Mutating a nanobody against a Nocardiopsis deacetylase

The target was peptidoglycan N-acetylglucosamine deacetylase from Nocardiopsis.

Target sequence: MHRAAVGGVLATTGLLSLTTLPAAAETERTTPDCDNVKCVALTFDDGPGRYTDELLDILDENDAKATFYLLGSKLDSYTEEVERMVDEDHEVGNHTWDHADLADLSAGEIKEDLDRTDKAIKDVTGQMPTTMRPPYGSLSDTARETIDKPMLLWDVDTLDWQHRDPETTVDIAAEETDEGSVLLFHDIHETTVDAIPDVLDTLSEDGYEFVTVDEMMGSEVESGSAYSDARSLD

Starting nanobody, numbered sequentially along the chain like the target: QVQLQESGGGLVQAGGSLRLSCAASGYSVLYLIVGWYRQAPGKEREFVAAIYTPRLTEYADSVKGRFTISRDNAKNTVYLQMNSLKPEDTAVYYCAAKKSGRDVFDYWGQGTQVTVSS

In silico complex, binder last:
Amino acid sequence: MHRAAVGGVLATTGLLSLTTLPAAAETERTTPDCDNVKCVALTFDDGPGRYTDELLDILDENDAKATFYLLGSKLDSYTEEVERMVDEDHEVGNHTWDHADLADLSAGEIKEDLDRTDKAIKDVTGQMPTTMRPPYGSLSDTARETIDKPMLLWDVDTLDWQHRDPETTVDIAAEETDEGSVLLFHDIHETTVDAIPDVLDTLSEDGYEFVTVDEMMGSEVESGSAYSDARSLD
Amino acid sequence: QVQLQESGGGLVQAGGSLRLSCAASGYSVLYLIVGWYRQAPGKEREFVAAIYTPRLTEYADSVKGRFTISRDNAKNTVYLQMNSLKPEDTAVYYCAAKKSGRDVFDYWGQGTQVTVSS
């Protein structure tokens, strides 16, 4: 039982409830209607890690939801952070056990890797991941035939892992994002997390809402298919 | 499996222009970092240019301002526009690609000859 009961203590409802909206009232998330607002999905690969809590704080401060494609090998070291992801209405997806290039694996090895990672995620979160992201965006014919999940790629690659420059991350996000975009980040880098406040500010000013992959496209994606954005679903 | 096919090489006079094309198959160029390398006779292969996104490109110092790399996603093709060509640009030009996140270029075309006459 990994629910944080302590979070309710910060919510002081009832002393002045008639004169103010309760700032800490627990409200169930109302999923944005992506048919009527411009939705984008921020996605973060390779976590959990040492910057996970800081990123979650940033997202919470901005009422933004995101999707995390997690490595199974890292879950034991950051169990509380992963629980926090689902408790705060983010999505968790499967990014393999230890970042293997699936094009190098047999069908049996792919299935074993993904099943192991799914089990580890479900053990921590109580939820079976509904999507996966292949490391490197790499899919062989064998992988495409074996993987029994929707596969999430991206249409905006920030290249944060390569340039390690927060301003460049913000510039790419600002210039390449369209409605229905899936943006790729790697929150294992401090420079990525440092960029996120400005990414959120800039895209919010352009009218975007930040939703999970499931909220944006989950009812329309199919097992065994790969998707780069929500625009190709039509 | 990524396959790369170069085209557009040939003979051109100094000061002229050529456009090289690199058509990819078996993988979308959206998920590749694509670059151009060149090799003159008797010399080591050298970096020319790479495209990471339409906004993030890299050039060797010797070609900056003269060469432009670009990508056409609909045709799954990367281009190298070469302007103000010089005799020292004479080389076999190779298209190379790597999957995003990899350190080295694993996929190579067979090359196309560019000859710049004085």

All structures here were predicted, and every binding outcome was computed from them rather than measured.

Trial 1. Ser100→Tyr replaced a small residue in the binder's CDR3 loop that hydrogen-bonded to target Asp157. With this mutation, the predicted affinity of the binder for the target fell. The variant could not be placed reliably, so its contacts were unknown, but a bulky ring probably fitted poorly where a short hydroxyl side chain had reached the aspartate. The starting sequence remained the working design.

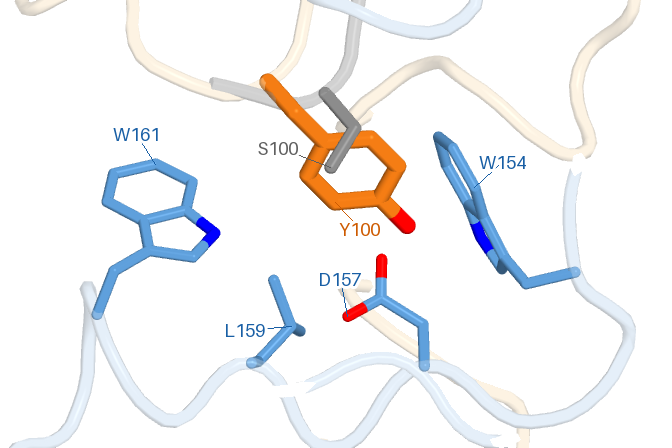
Ser100→Tyr beside target Trp154, Asp157, Leu159 and Trp161, with the old side chain in gray, the new one in orange and target residues in blue. The close-ups each come from a single predicted structure, whose polar contacts are dashed; a bond that most other predictions lack is treated as absent in the text.

Trial 2. Tyr52→Asn shortened a CDR2 residue that lay against target Leu159 and Gln162 and hydrogen-bonded to the latter. With it in place, the binder roughly matched the working design in predicted binding. Asn52 kept the Leu159 contact and lost Gln162, while binder Tyr31 gained a hydrogen bond to target Ser228. Either the ring contributed little or the new bond offset its loss. The mutation was not kept.

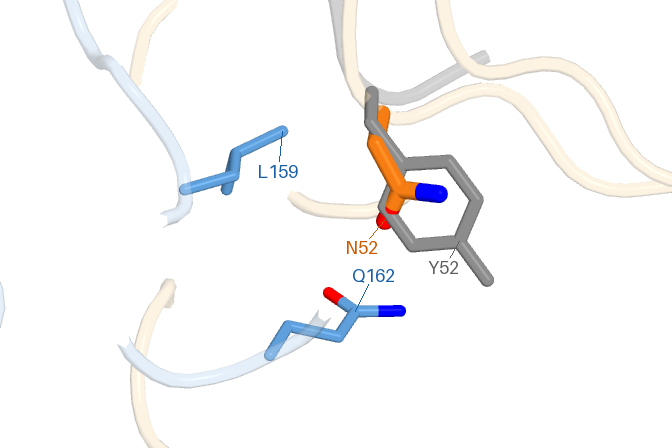
Tyr52→Asn with target Leu159 and Gln162.

Trial 3. Arg102→Gly removed a CDR3 side chain that rested against target Asp101 and Tyr136 and formed a salt bridge with the aspartate. The binder was expected to bind about as tightly as before. Gly102 only grazed target Tyr136 and Trp161, but binder Ser100 gained contact with target Trp154, which may have compensated. The working design kept Arg102.

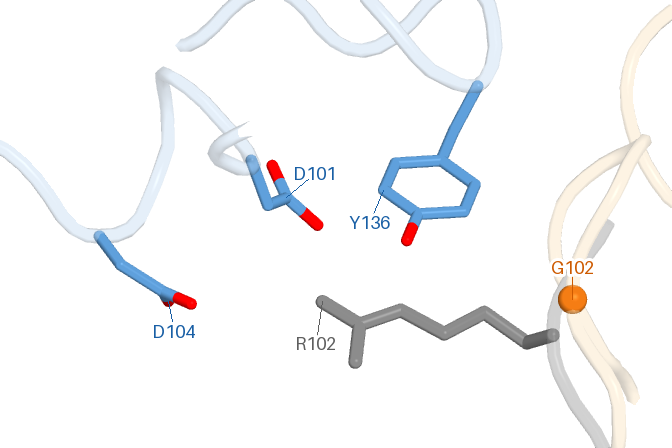
Arg102→Gly with target Asp101, Asp104 and Tyr136.

Trial 4. Lys99→Glu reversed the charge of a CDR3 residue that formed a salt bridge with target Asp101 and both touched and hydrogen-bonded to target Ser138. The takeaway was that predicted binding deteriorated. No dependable pose emerged, though a carboxylate near Asp101 would plausibly turn attraction into repulsion. Lys99 stayed.

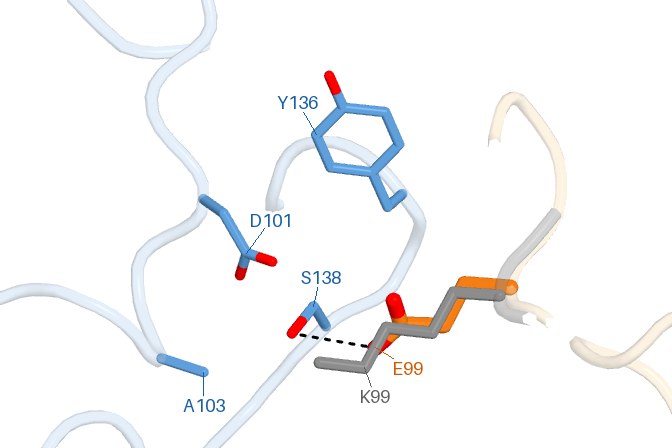
Lys99→Glu with target Asp101, Ala103, Tyr136 and Ser138.

Trial 5. Ser100→Lys put a long, positive side chain in place of the serine that bonded to target Asp157. Modelled affinity stood far below that of the working design, and the binder's position was uncertain. Lysine can pair with aspartate, but only if there is room to bring the charges together. Taken with the tyrosine result, this suggested that the position needed a small residue, and serine was retained.

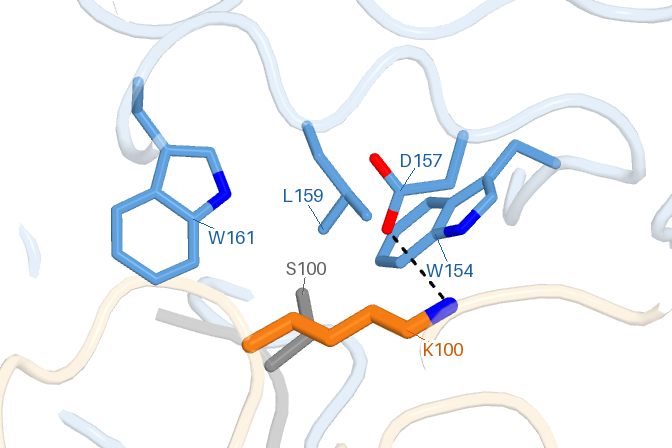
Ser100→Lys with target Trp154, Asp157, Leu159 and Trp161.

Trial 6. Tyr31→Asn changed a CDR1 residue that leaned on target Leu153 and Trp154 and hydrogen-bonded to the Trp154 backbone. Predicted affinity rose sharply. Asn31 preserved those contacts and added a hydrogen bond to target Ser228. Elsewhere, the backbone of binder Arg55 bonded to target Glu176 and binder Ser100 settled against target Trp154, although binder Lys99 lost its salt bridge to target Asp101. The compact amide probably satisfied both polar partners while letting neighboring loops seat better, since a Ser228 bond had also appeared in trial 2 without a net gain. Tyr31→Asn entered the working design.

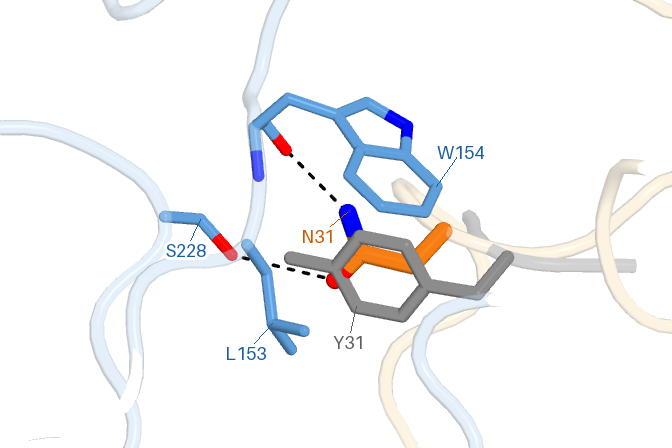
Tyr31→Asn with target Leu153, Trp154 and Ser228.

Trial 7. Asn31→Leu exchanged the amide that bonded to target Ser228 and the Trp154 backbone for a hydrocarbon of similar size. In the prediction, this binder underperformed the working design by a wide margin. Leu31 still touched target Leu153 and Trp154, but both hydrogen bonds vanished, as did binder Ser100's contact with Trp154. Binder Tyr27 gained a bond to the target's Tyr136 backbone, and binder Lys99 recovered its salt bridge. These gains apparently could not replace the work of the amide, and Asn31 stayed.

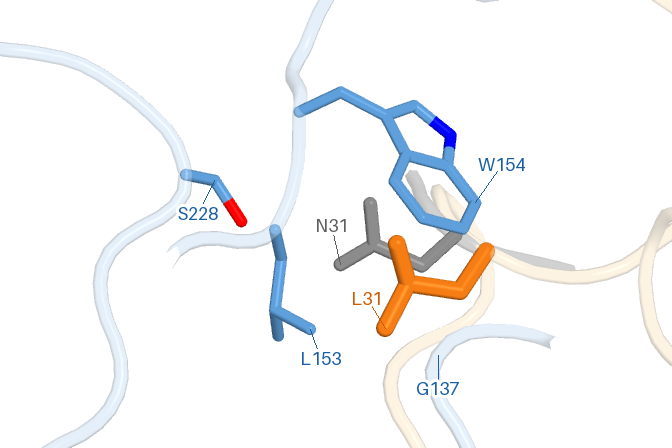
Asn31→Leu with target Gly137, Leu153, Trp154 and Ser228.

Trial 8. Tyr52→Arg introduced a charge at a CDR2 position that now rested on target Leu159 alone. The binder was expected to bind much less tightly, and its placement was unresolved. Because neutral asparagine had been tolerated earlier, the likely problem was a long, charged side chain beside a hydrophobic leucine, more than the missing ring. The mutation was dropped.

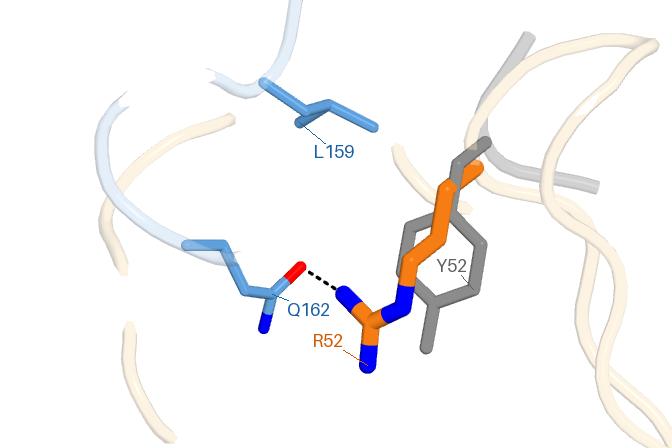
Tyr52→Arg with target Leu159 and Gln162.

Trial 9. Asn31→Met placed a flexible, nonpolar side chain where asparagine bonded to target Trp154 and Ser228. The upshot was that computed binding deteriorated severely. Like leucine, Met31 touched target Leu153 and Trp154 without hydrogen bonding, and the same shifts followed at binder Tyr27, Lys99 and Ser100. Binder Leu30 also lost contact with target Asp155. Both substitutions implied that packing alone was insufficient here, and the working design was unchanged.

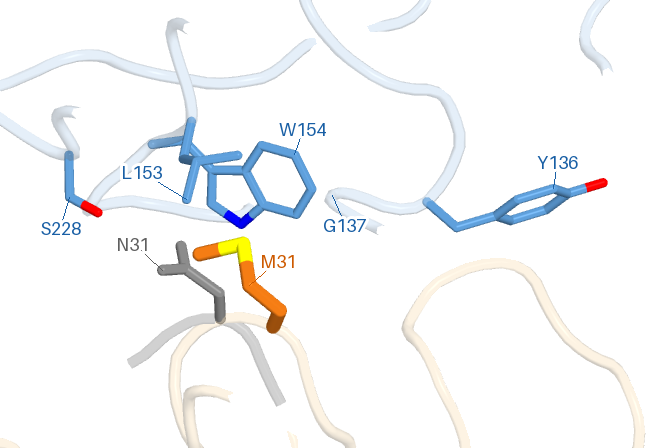
Asn31→Met with target Tyr136, Gly137, Leu153, Trp154 and Ser228.

Trial 10. Tyr27→Ser trimmed a CDR1 residue that hydrogen-bonded to the backbone of target Gly137. Predicted affinity stood about level with that of the working design. Ser27 made no consistent contact with the target, while binder Thr53 came to rest against target Glu176. The tyrosine's bond therefore seemed dispensable, but the mutation offered no clear gain and was not carried forward.

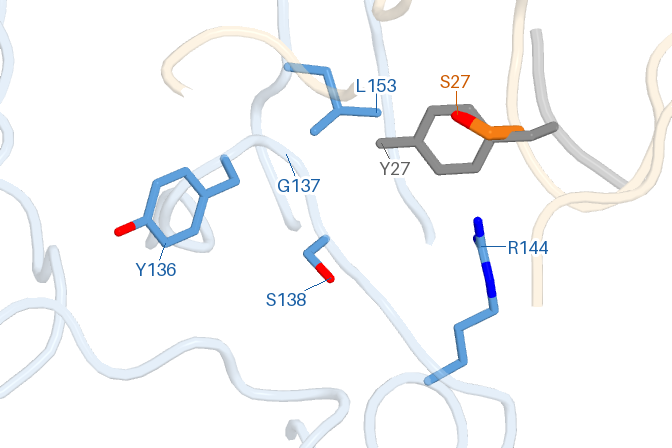
Tyr27→Ser with target Tyr136, Gly137, Ser138, Arg144 and Leu153.

Trial 11. Tyr27→Arg replaced the same tyrosine, with its bond to target Gly137, by a positive residue. Modelled affinity fell steeply, and no trustworthy pose was found. Serine had shown that the bond could be spared, so arginine presumably brought a problem of its own, perhaps repulsion from nearby target Arg144. Tyr27 remained.

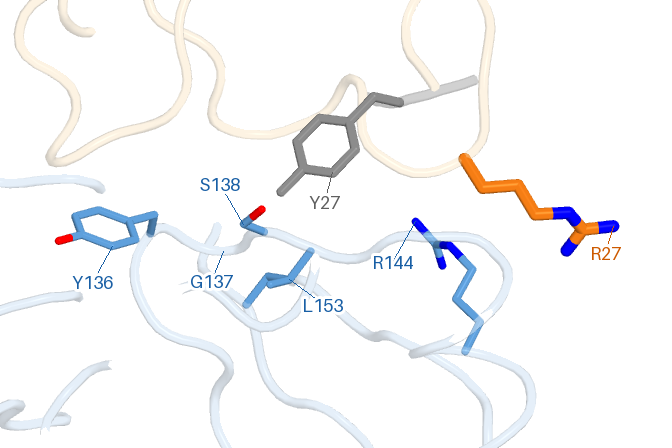
Tyr27→Arg laid onto the earlier design's pose, with target Gly137, Ser138 and Arg144.

Trial 12. Thr53→Gln lengthened a CDR2 residue that touched target Leu159 and hydrogen-bonded to target Glu176. With glutamine in place, the binder was predicted to fall far short of the working design. Gln53 instead lay against target Trp154 and Asp155, bonding to the tryptophan's backbone and side chain. Binder Ile33, Lys98 and Lys99 gained contacts with target Trp161, Gln162 and Asp101, respectively, but binder Leu30 left target Asp155 and binder Arg55 lost its salt bridge to target Glu175. The longer side chain seemed to shift the interface into a poorer arrangement despite the new bonds. Thr53 was kept.

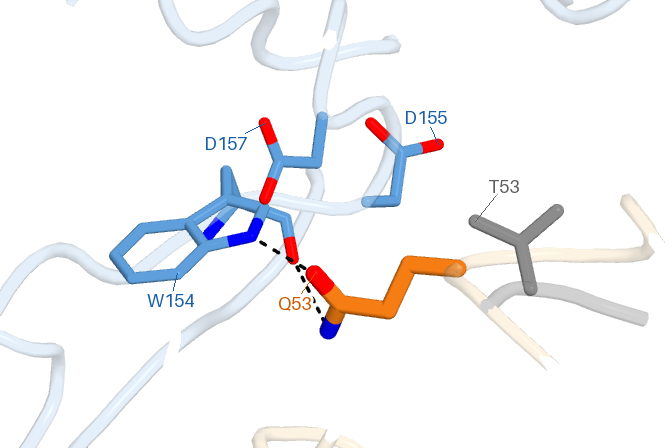
Thr53→Gln, with the old binder laid onto the new pose beside target Trp154, Asp155 and Asp157.

Trial 13. Pro54→Tyr put an aromatic ring at a CDR2 position that sat against target Glu176. The binder was expected to bind less tightly. Tyr54 scarcely reached Glu176, although binder Thr53 and Lys99 gained packing with target Glu176 and Tyr136, respectively, and binder Ser100 bonded to target Trp161. Tyrosine may have given up proline's fit and rigidity without finding a partner of its own. It was not adopted.

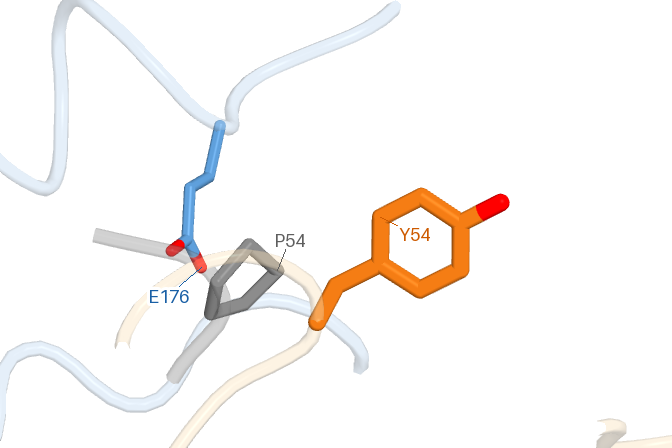
Pro54→Tyr with target Glu176.

Trial 14. Gly101→Met added a side chain where the binder's CDR3 only brushed target Tyr136 and Trp161. The takeaway was a large deterioration in predicted binding. Without a credible pose, contacts could not explain it. There may have been too little room, or the loop may have needed a backbone shape that glycine adopts most easily. Gly101 stayed.

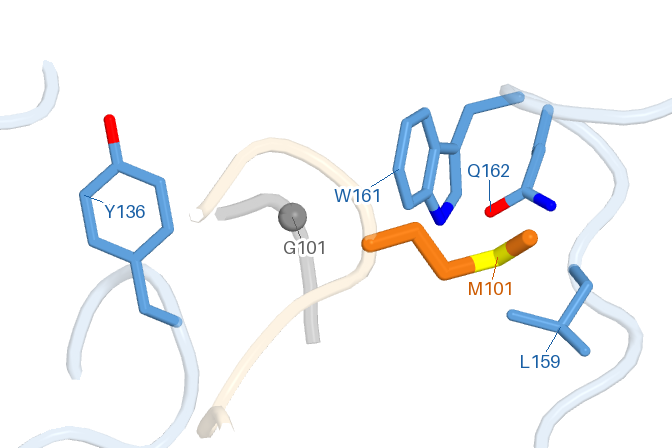
Gly101→Met laid onto the earlier design's pose, with target Tyr136, Leu159, Trp161 and Gln162.

Trial 15. Arg102→Leu removed the charge from the residue that paired with target Asp101 and lay against target Tyr136. Computed affinity stood far below that of the working design. Leu102 kept the Tyr136 contact but lost the salt bridge. Glycine had been tolerated here, though that was before Tyr31→Asn cost binder Lys99 its own bridge to Asp101. The remaining bridge may have mattered more since then, or leucine may have suited this acidic spot less well than having no side chain. Arg102 was retained.

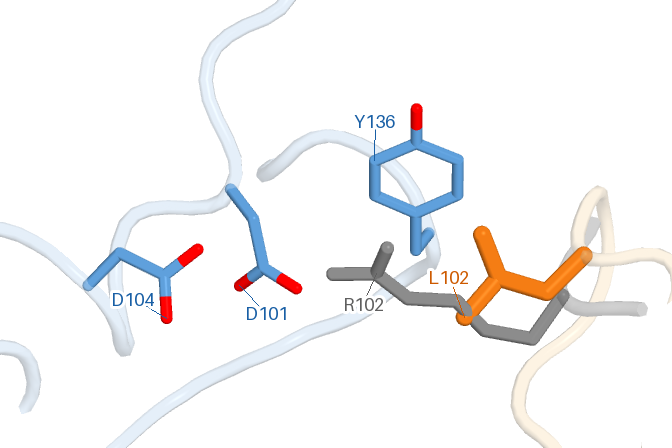
Arg102→Leu with target Asp101, Asp104 and Tyr136.

Trial 16. Pro54→Arg replaced the proline resting on target Glu176 with a long, positive residue. Predicted affinity rose. Arg54 still lay against Glu176, hydrogen-bonded to it through its own backbone, bonded to the glutamate's backbone as well, and formed a salt bridge with target Asp178. Replacing proline frees a backbone NH, but tyrosine had done that too, so arginine's reach and charge on this acidic stretch were the likelier explanation. Pro54→Arg joined Tyr31→Asn in the working design.

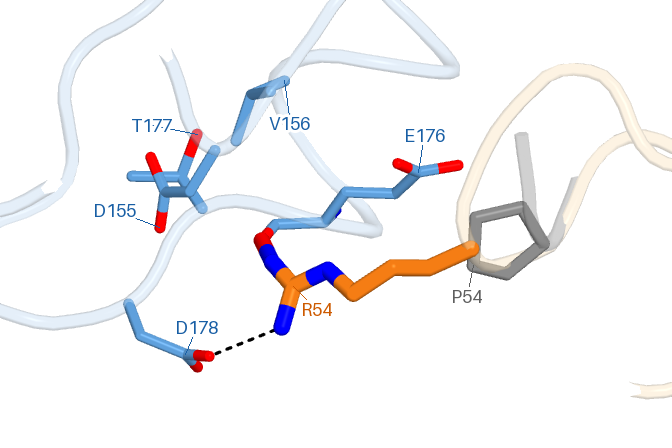
Pro54→Arg with target Asp155, Val156, Glu176, Thr177 and Asp178.

Trial 17. Arg55→Glu reversed the charge of a CDR2 residue that lay across target Glu175 and Glu176, bonding to the backbone of the former and through its own backbone to the latter. With glutamate in place, the binder greatly underperformed the working design in predicted binding. The complex could not be modelled with confidence, plausibly because the new carboxylate was repelled by the target's glutamates. Arg55 stayed.

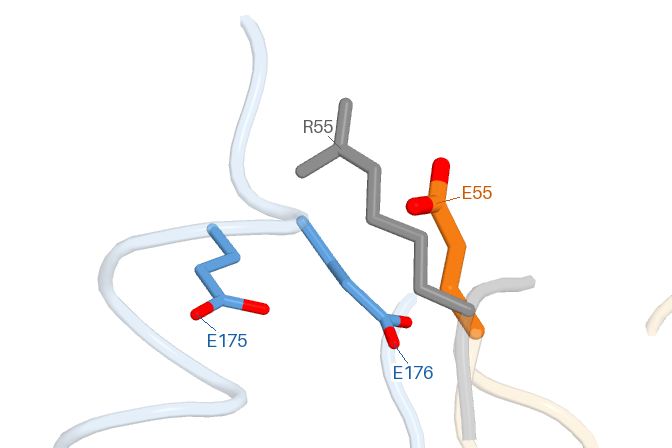
Arg55→Glu laid onto the earlier design's pose, with target Glu175 and Glu176.

The best design overall carried Tyr31→Asn + Pro54→Arg. Its interface was modelled with confidence, and it was predicted to bind far better than the starting nanobody.

Final sequence: QVQLQESGGGLVQAGGSLRLSCAASGYSVLNLIVGWYRQAPGKEREFVAAIYTRRLTEYADSVKGRFTISRDNAKNTVYLQMNSLKPEDTAVYYCAAKKSGRDVFDYWGQGTQVTVSS

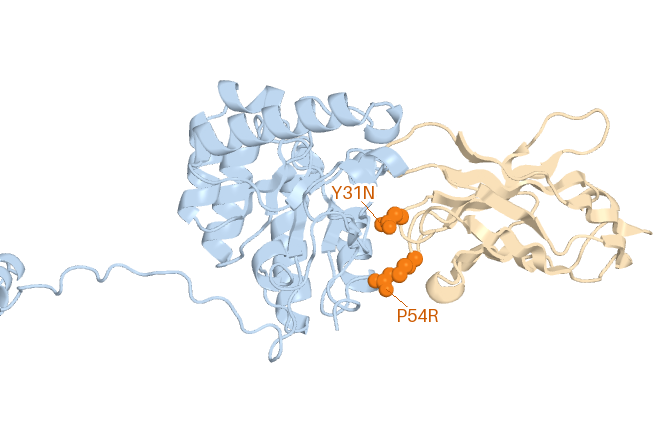
The whole final complex, with the target in pale blue, the binder in pale orange and the side chains from Tyr31→Asn + Pro54→Arg as orange spheres.

In CDR1, the predictions favored a compact hydrogen-bonding residue at binder position 31, where asparagine reached both the target's Trp154 backbone and Ser228. Tyrosine, leucine and methionine all fared far worse. Binder Leu30 and Ile33 added packing against target Asp155 and Trp161, respectively, though neither was varied.

In CDR2, they favored arginines at binder positions 54 and 55, facing the target's acidic Glu175, Glu176 and Asp178, and a short threonine at 53 between target Leu159 and Glu176. Binder Tyr52 and Leu56 also covered Leu159. In CDR3, they favored Lys99 by target Ser138, a small Ser100 bonding to target Asp157 and Trp161, glycine at 101 and, once Asn31 was present, arginine over leucine at 102 opposite target Asp101.

The predictions argued against acidic residues at binder positions 55 and 99, larger side chains at 53, 100 and 101, and tyrosine at 54. Positions 27 and 52 tolerated smaller neutral residues but not arginine. Even on this acidic target, added positive charge was favored only where it appeared to have both room and a partner within reach.